# Designing a minibinder against Enterocin A immunity protein

The target is the Enterocin A immunity protein from Streptococcus.

Target sequence: MSALKWFSGGKNRKKEAVRILDLLIASHAQGYNQSQHFIKVLHQYQDELQSNGTSVPLIISRINVELASVLKEGKITVTPQESDYLKQLRAVSNIRYGY

Starting binder: QVIEMTWKELEKFLDKESKKYPIKIEMKTTEDPKNPGNLPIIITFYYKKDGKNYKKRLRIVKDGDLLKVTITEEVQ

Here is the predicted structure of the unmutated complex.
């Protein structure tokens, strides 16, 4: 059996992550307390994810960690719906391979 | 044991570890109740050798521009 390929796969993960980022951007842009910095960072990560063909689950995990840091350092407020989108994005990075 | 590394170094570490033929790999990003907004990544490699189960667990926390990686090994 070959080595586990959890680093290299994830076309469906990529599509789902991109979709969630679209929802985050749209939701935040329409909010009362929108942060243009957060919107810009979301776009940057979405572009990075779409241009990258390897290590998709690890890239998504990095994006989740980095977005949490951006929100904390910028003291950026998100709505409950946006918080739920962020939780969904974290779930896309979860891997359970094997039994 | 705690090791500091970049994201690229982590990727190489994980690739090398996965080539040791674990029977199961789990990865999840979780919340730390003591540090809200700090999202540790937990990666667990499970192995089976000679009828015994082993696991190697990594807890990865962002620390500035680097990652602080705590490695724990267990025999079950």
């Amino acid at each position: 059996m070959s080595a586990l390929k959890w680093f290299s796969g994830g076309k469906n993960r990529k599509k789902e992550a991109v979709r969630i980022l679209d929802l985050l951007i749209a939701s935040h842009a329409q909010g009362y307390n929108q942060s243009q910095h957060f919107i810009k960072v979301l776009h940057q990560y979405q572009d990075e994810l779409q241009s990258n063909g390897t290590s998709v689950p690890l890239i998504i995990s990095r994006i989740n960690v980095e977005l949490a840091s951006v929100l904390k350092e910028g003291k950026i407020t998100v709505t409950p719906q946006e918080s739920d989108y962020l939780k969904q994005l974290r779930a896309v990075s979860n891997i359970r391979y094997g039994y | 044991q705690v090791i500091e590394m970049t994201w690229k170094e982590l990727e190489k570490f994980l690739d090398k570890e996965s080539k040791k033929y674990p029977i199961k790999i789990e990865m999840k990003t979780t919340e730390d109740p003591k540090n809200p907004g700090n999202l540790p990544i937990i990666i667990t490699f499970y192995y089976k050798k000679d009828g015994k189960n082993y696991k190697k667990r990594l807890r990865i926390v962002k620390d500035g521009d680097l990652l602080k990686v705590t490695i724990t090994e267990e025999v079950q």

All structures and binding effects described here were computed, and none was measured.

## 1. Lysine 19 to glutamate, phenylalanine 45 to tyrosine

In the starting binder, helical Lys19 rested against the target's Ala3, and Phe45, on the third strand, grazed the target's Trp6. With both mutated, predicted binding was essentially unchanged. Neither new residue held a steady contact, suggesting that the original contacts mattered little. The starting binder remained the working design.

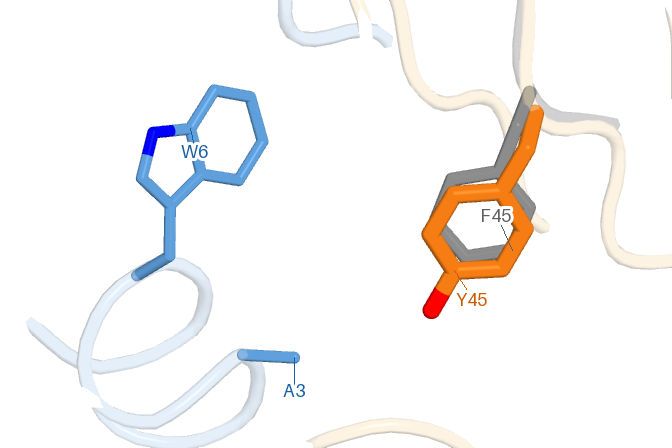
Phenylalanine 45 to tyrosine near target Ala3 and Trp6, with the old side chain gray, the new one orange and target residues blue. Each close-up shows one of several predicted models, with close polar atoms joined by dashes; the discussion ignores those that don't recur across predictions.

## 2. Lysine 24 to glycine, tyrosine 46 to tryptophan

Lys24, on the binder's second strand, lay against the target's similarly charged Arg96, while Tyr46, on the third, had no stable contact. Predicted affinity increased, and this mutant became the working design.

Gly24 brushed the target's Tyr97, Gly98 and Tyr99, and Trp46 settled against Tyr99. Elsewhere, binder Lys19 and Thr29 lost contacts with target Ala3 and Ser93, respectively. Relief of charge repulsion and added aromatic packing are both plausible explanations, but the mutations were not tested separately.

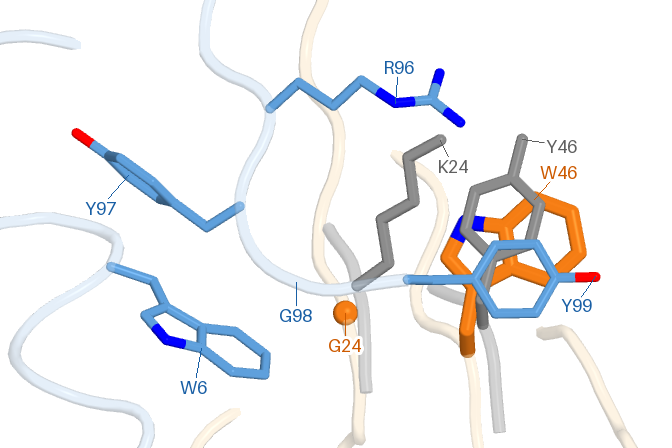
Lysine 24 to glycine and tyrosine 46 to tryptophan, with target Trp6 and Arg96 through Tyr99.

## 3. Glutamate 11 to asparagine, methionine 27 to phenylalanine

The binder's helical Glu11 touched target Leu58. Met27, on the second strand, nestled among target Pro57, Leu58, Ser61 and Ile95, pairing its backbone with Ile95. The mutant scored far below the working design and was dropped.

Asn11 kept the Leu58 contact and hydrogen-bonded to target Ser55. Phe27 retained the backbone pairing, but its side chain now met target Phe7 and Pro57. A rigid ring may fit this hollow poorly, although either mutation could have caused the loss.

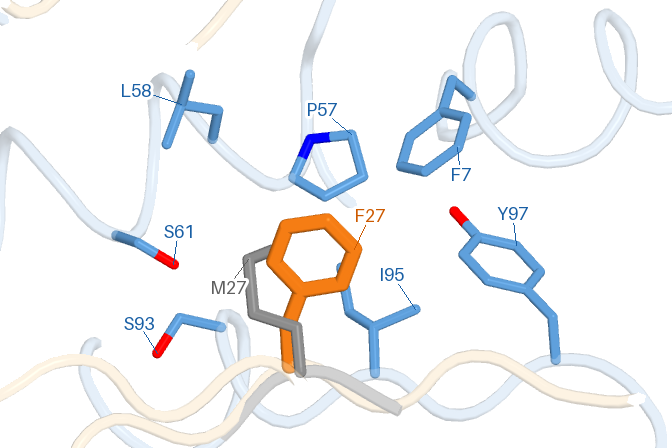
Methionine 27 to phenylalanine, with target Phe7, Pro57, Leu58, Ser61 and Ile95.

## 4. Lysine 62 to isoleucine

Lys62, on the binder's fourth strand, lay along the target's helical Val65, Glu66 and Ser69, forming a salt bridge with Glu66. Predicted binding was sharply reduced, so lysine stayed. The mutant could not be placed reliably on the target, leaving its contacts unknown. Isoleucine lacks lysine's reach and charge, and probably could not replace the link to Glu66.

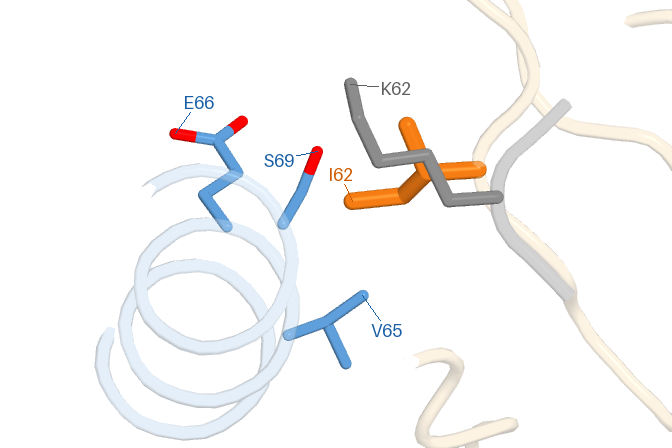
Lysine 62 to isoleucine, with target Val65, Glu66 and Ser69.

## 5. Asparagine 38 to serine

Asn38 sat in a binder loop with no lasting target contact. The mutant scored about level with the working design and was not adopted. Ser38 also stayed clear of the target, which likely explains why exchanging these small polar residues mattered so little.

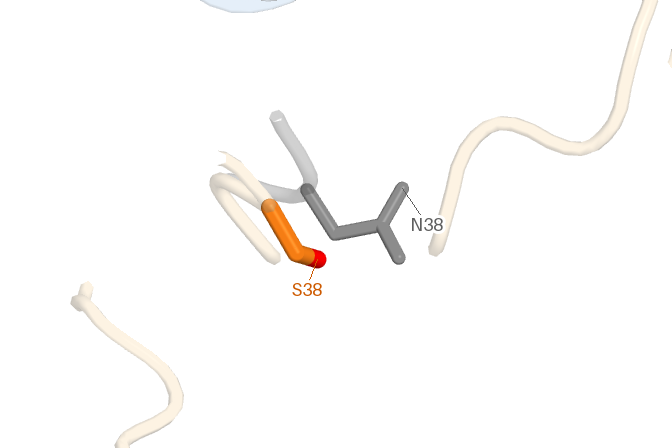
Asparagine 38 to serine, with no target residue near enough to draw.

## 6. Methionine 27 to valine, leucine 39 to serine

Binder Met27 filled the hollow between target Pro57, Leu58, Ser61 and Ile95, while Leu39, on the third strand, leaned on target Ala68 and Arg90. This mutant was a much poorer predicted binder and was discarded.

Val27 reached only Ile95, Ser39 merely skimmed target Val65 and Ala68, and binder Lys62 lost its salt bridge. Shortening two hydrophobic side chains together probably left the interface underfilled.

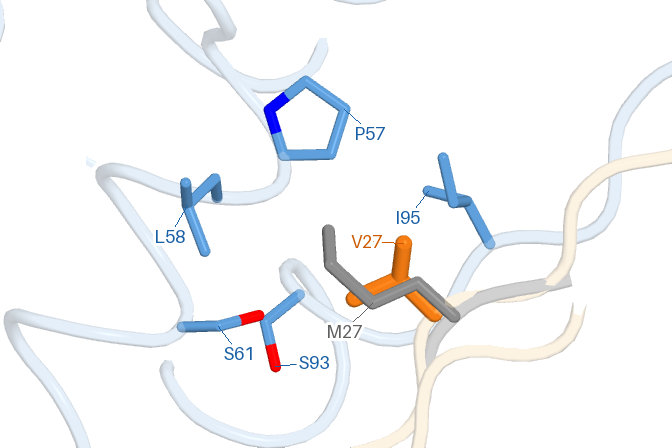
Methionine 27 to valine, with target Pro57, Leu58, Ser61 and Ile95.

## 7. Leucine 39 to arginine

Binder Leu39, in contact with target Ala68 and Arg90, was now changed alone. Predicted affinity decreased, and leucine was retained. Arg39 still touched Arg90 but left Ala68, and binder Glu11 lost contact with target Leu58. Leucine can cover the hydrocarbon stem of Arg90 without bringing a second positive charge, which may be why it suited the site better.

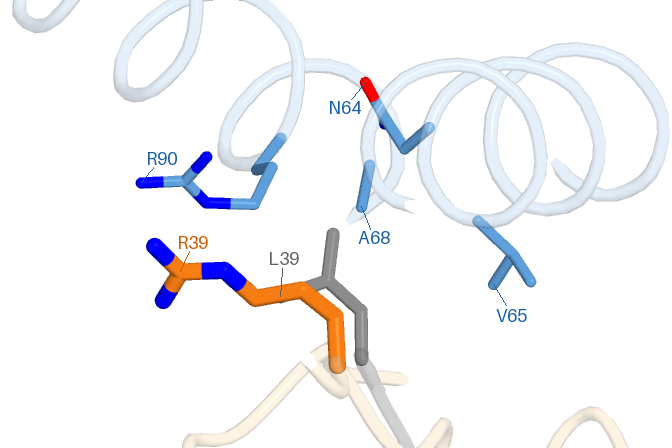
Leucine 39 to arginine, with target Asn64, Val65, Ala68 and Arg90.

## 8. Proline 22 to phenylalanine

Pro22, in a binder loop, touched the target's Ala3. The mutation made no appreciable difference to predicted binding and was not carried forward. Phe22 lay against target Trp6 instead, apparently trading one hydrophobic contact for another of similar value.

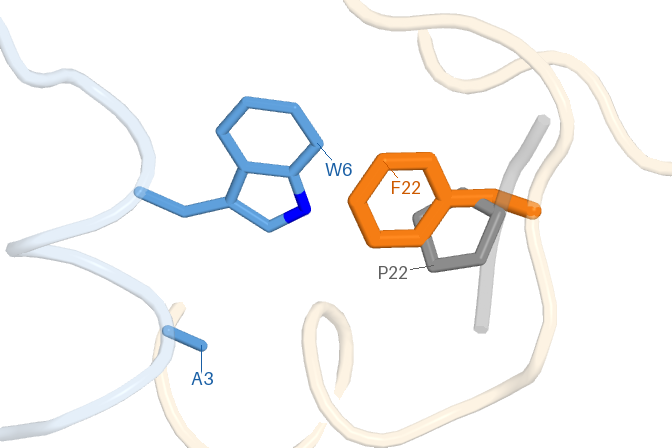
Proline 22 to phenylalanine, with target Ala3 and Trp6.

## 9. Tyrosine 21 to phenylalanine, lysine 62 to glutamine

The binder's loop residue Tyr21 contacted target Met1, and Lys62 spanned target Val65, Ser69 and its salt-bridge partner Glu66. The mutant was predicted to bind more weakly and was set aside.

Phe21 had no steady contact, and Gln62 kept only Val65. Binder Trp7 also lost its hydrogen bond to Glu66. Together with the isoleucine result, this suggested a need for positive charge at position 62, though the mutation at 21 may have contributed.

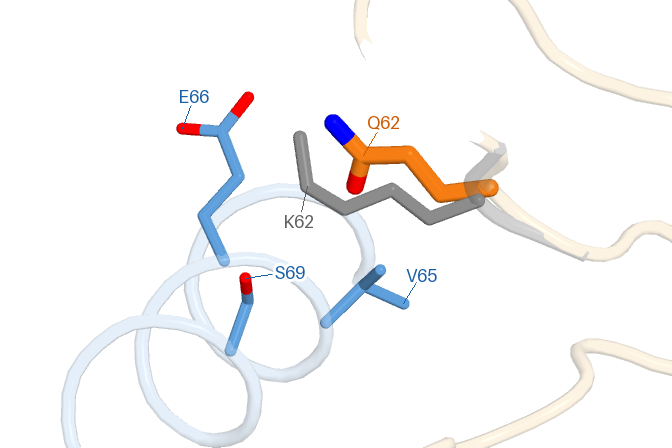
Lysine 62 to glutamine, with target Val65, Glu66 and Ser69.

## 10. Tyrosine 21 to glutamate, glycine 24 to aspartate

Binder Tyr21 rested on target Met1, and Gly24 lightly touched target Tyr97 through Tyr99. Predicted binding was reduced, so the working design stood.

Asp24 formed a salt bridge with target Arg96 and a hydrogen bond to the Tyr97 backbone. However, Glu21 lost Met1, and target Tyr99 lost both its backbone pairing with binder Ile23 and its contact with binder Trp46. These losses may have outweighed the new bonds, but neither mutation can be singled out.

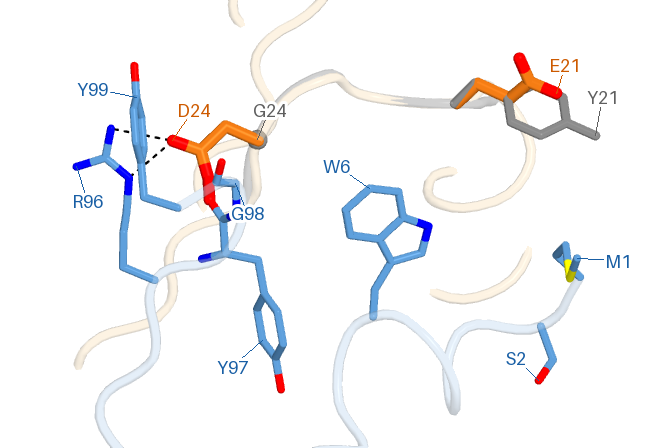
Glycine 24 to aspartate and tyrosine 21 to glutamate, with target Met1, Arg96, Tyr97 and Tyr99.

## 11. Glycine 37 to lysine

Gly37, in a binder loop, passed close to the target's Ala68, Ser69 and Lys72. The mutant scored below the working design and was not kept. Lys37 found no stable partner, and binder Leu39 slipped off Ala68. The loop may need glycine's flexibility, or the added charge may have been unwelcome near Lys72.

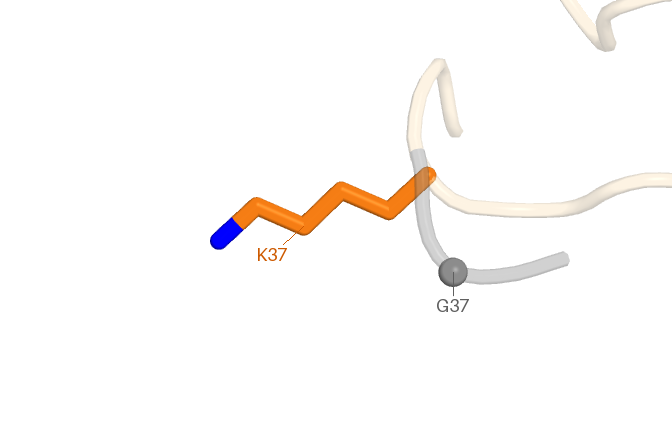
Glycine 37 to lysine, with the old binder laid onto the new pose and no target residue near enough to draw.

## 12. Methionine 27 to valine

Binder Met27, which reached target Pro57, Leu58, Ser61 and Ile95, was this time the only residue mutated. Predicted affinity fell, and methionine stayed.

Val27 preserved the backbone pairing and touched target Trp6 and Ile95, but missed the other partners, suggesting that side-chain reach mattered. The decline was smaller than in mutant 6, so Ser39 probably added to that earlier loss.

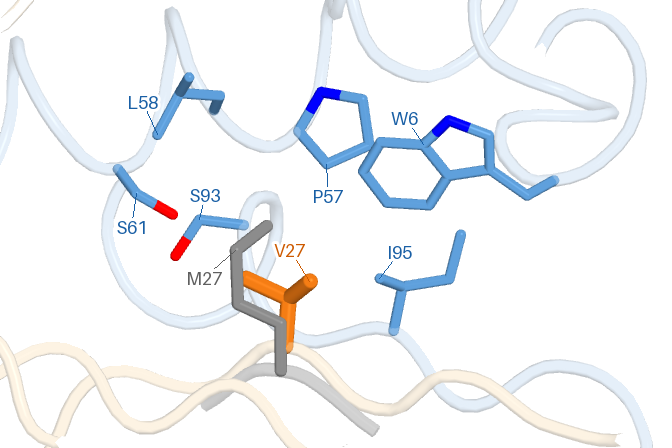
Methionine 27 to valine, with target Trp6, Pro57, Leu58, Ser61 and Ile95.

## 13. Tryptophan 7 to glutamine, isoleucine 41 to serine

Trp7, on the binder's helix, covered target Arg62 and Val65 and hydrogen-bonded to Glu66. Ile41, on the third strand, met target Ser61 and Val65. The mutant was predicted to bind far more weakly and was abandoned.

No dependable bound arrangement emerged. Both mutations removed hydrophobic bulk around Val65, a likely cause, though their separate shares remained unknown.

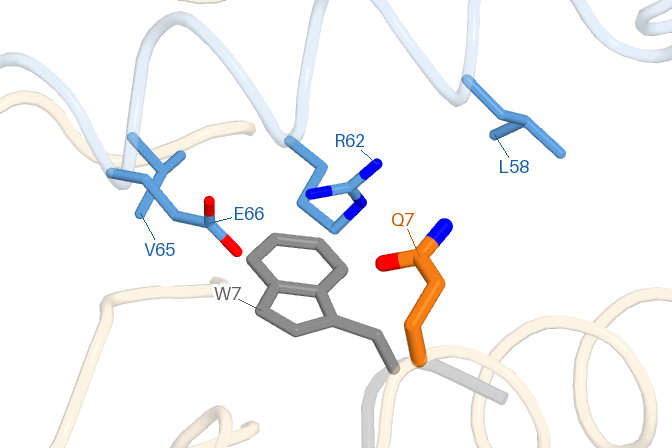
Tryptophan 7 to glutamine, with target Leu58, Arg62, Val65 and Glu66.

## 14. Threonine 30 to glutamate, glutamate 31 to proline

On the binder's second strand, Thr30 had no steady target contact, and Glu31 formed a salt bridge with target Arg90. Predicted binding was improved, making this mutant the working design.

Glu30 made no lasting contact, and Pro31 only grazed Arg90. Binder Asp15 gained a contact with target Leu4, while binder Leu39 lost Ala68. These contacts did not readily explain the gain. Proline may have stiffened the strand's end, but the two mutations were not separated.

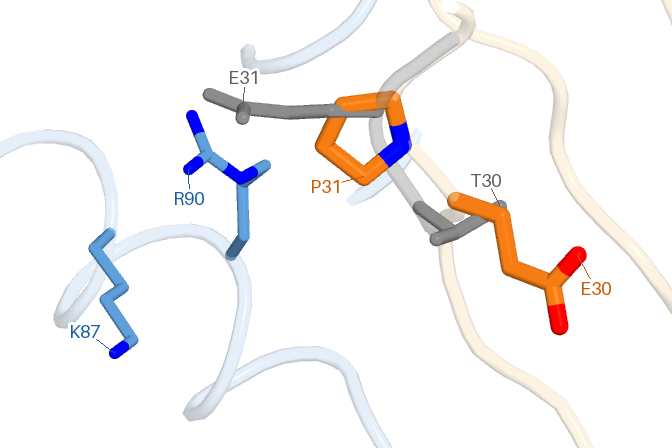
Glutamate 31 to proline and threonine 30 to glutamate, with target Lys87 and Arg90.

## 15. Proline 40 to methionine

Pro40, on the binder's third strand, did not consistently touch the target. The mutant was predicted to bind more tightly and became the working design.

Met40 had no steady contact either, but the neighboring strand gained some: binder Lys28 met target Asn94, and binder Thr29 touched target Arg90 and hydrogen-bonded to Ser61. Proline lacks a backbone NH and often distorts sheets, so replacing it may have helped position that strand.

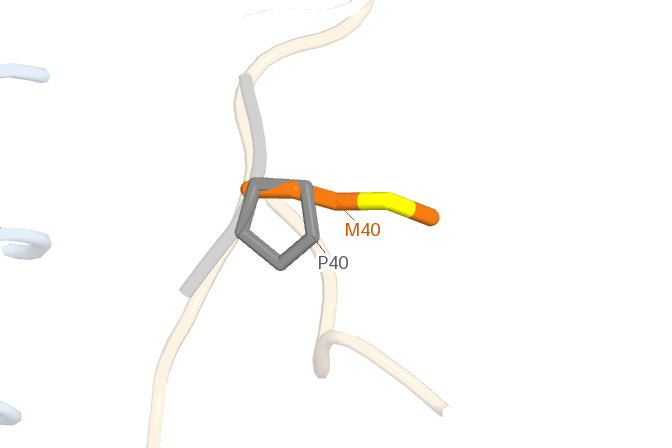
Proline 40 to methionine, with no target residue near enough to draw.

## 16. Glutamate 26 to asparagine, methionine 27 to isoleucine

Binder Glu26 lay against target Arg96, and Met27 now contacted target Phe7 as well as Pro57, Leu58, Ser61 and Ile95. The mutant was a poorer predicted binder and was not adopted.

Asn26 hydrogen-bonded to the Ile95 backbone, and Ile27 engaged only Ile95. Binder Lys28, Thr29 and Pro31 also lost contacts. Like valine, isoleucine branches near the backbone and probably fell short of filling the hollow, though losing the negative charge beside Arg96 may also have mattered.

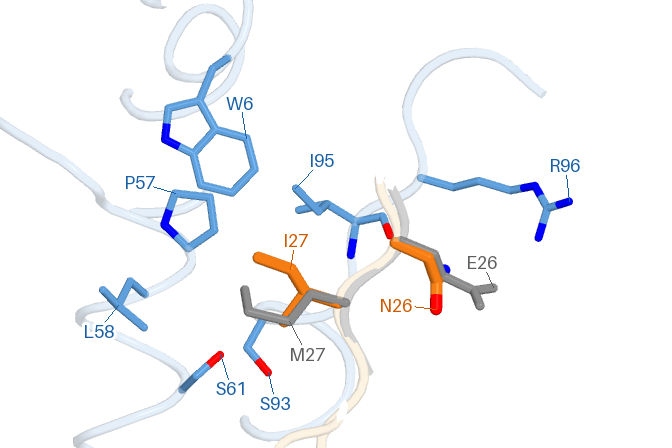
Methionine 27 to isoleucine and glutamate 26 to asparagine, with target Pro57, Leu58, Ser61, Ile95 and Arg96.

## The final design and what the target wants

Mutant 15 was best overall, carrying Gly24, Glu30, Pro31, Met40 and Trp46. It was a far better predicted binder than the starting design, with a confidently modelled interface.

Final binder: QVIEMTWKELEKFLDKESKKYPIGIEMKTEPDPKNPGNLMIIITFWYKKDGKNYKKRLRIVKDGDLLKVTITEEVQ

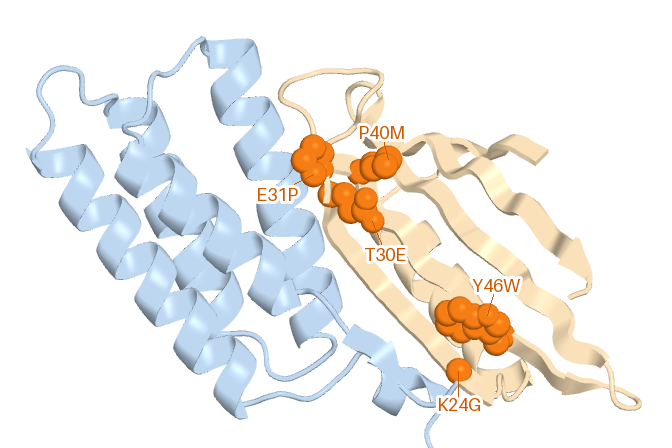
The final complex, with the target pale blue, the binder pale orange and side chains that differ from the start as orange spheres.

The predictions favor a binder strand whose residues 23, 25 and 27 pair their backbones with target Tyr99, Tyr97 and Ile95. Binder position 27 prefers long, flexible methionine, reaching target Phe7, Pro57, Leu58 and Ser61. Along the target helix, the favored binder residues are Trp7 and Ile41 over Val65, positive Lys62 opposite Glu66, and uncharged Leu39 between Ala68 and Arg90, with Gly37 in the adjoining loop. Binder Gly24 with Trp46 suits the target's tail, and Glu30 with Pro31 was likewise favored as a pair.

The predictions argue against branched or aromatic replacements at binder position 27, neutral residues at 62, positive charge at 37 or 39, proline at 40, and stripping hydrophobic cover from target Val65. They also caution against valuing a salt bridge in isolation, since one mutant gained a bridge and scored lower, while another gave one up and scored higher.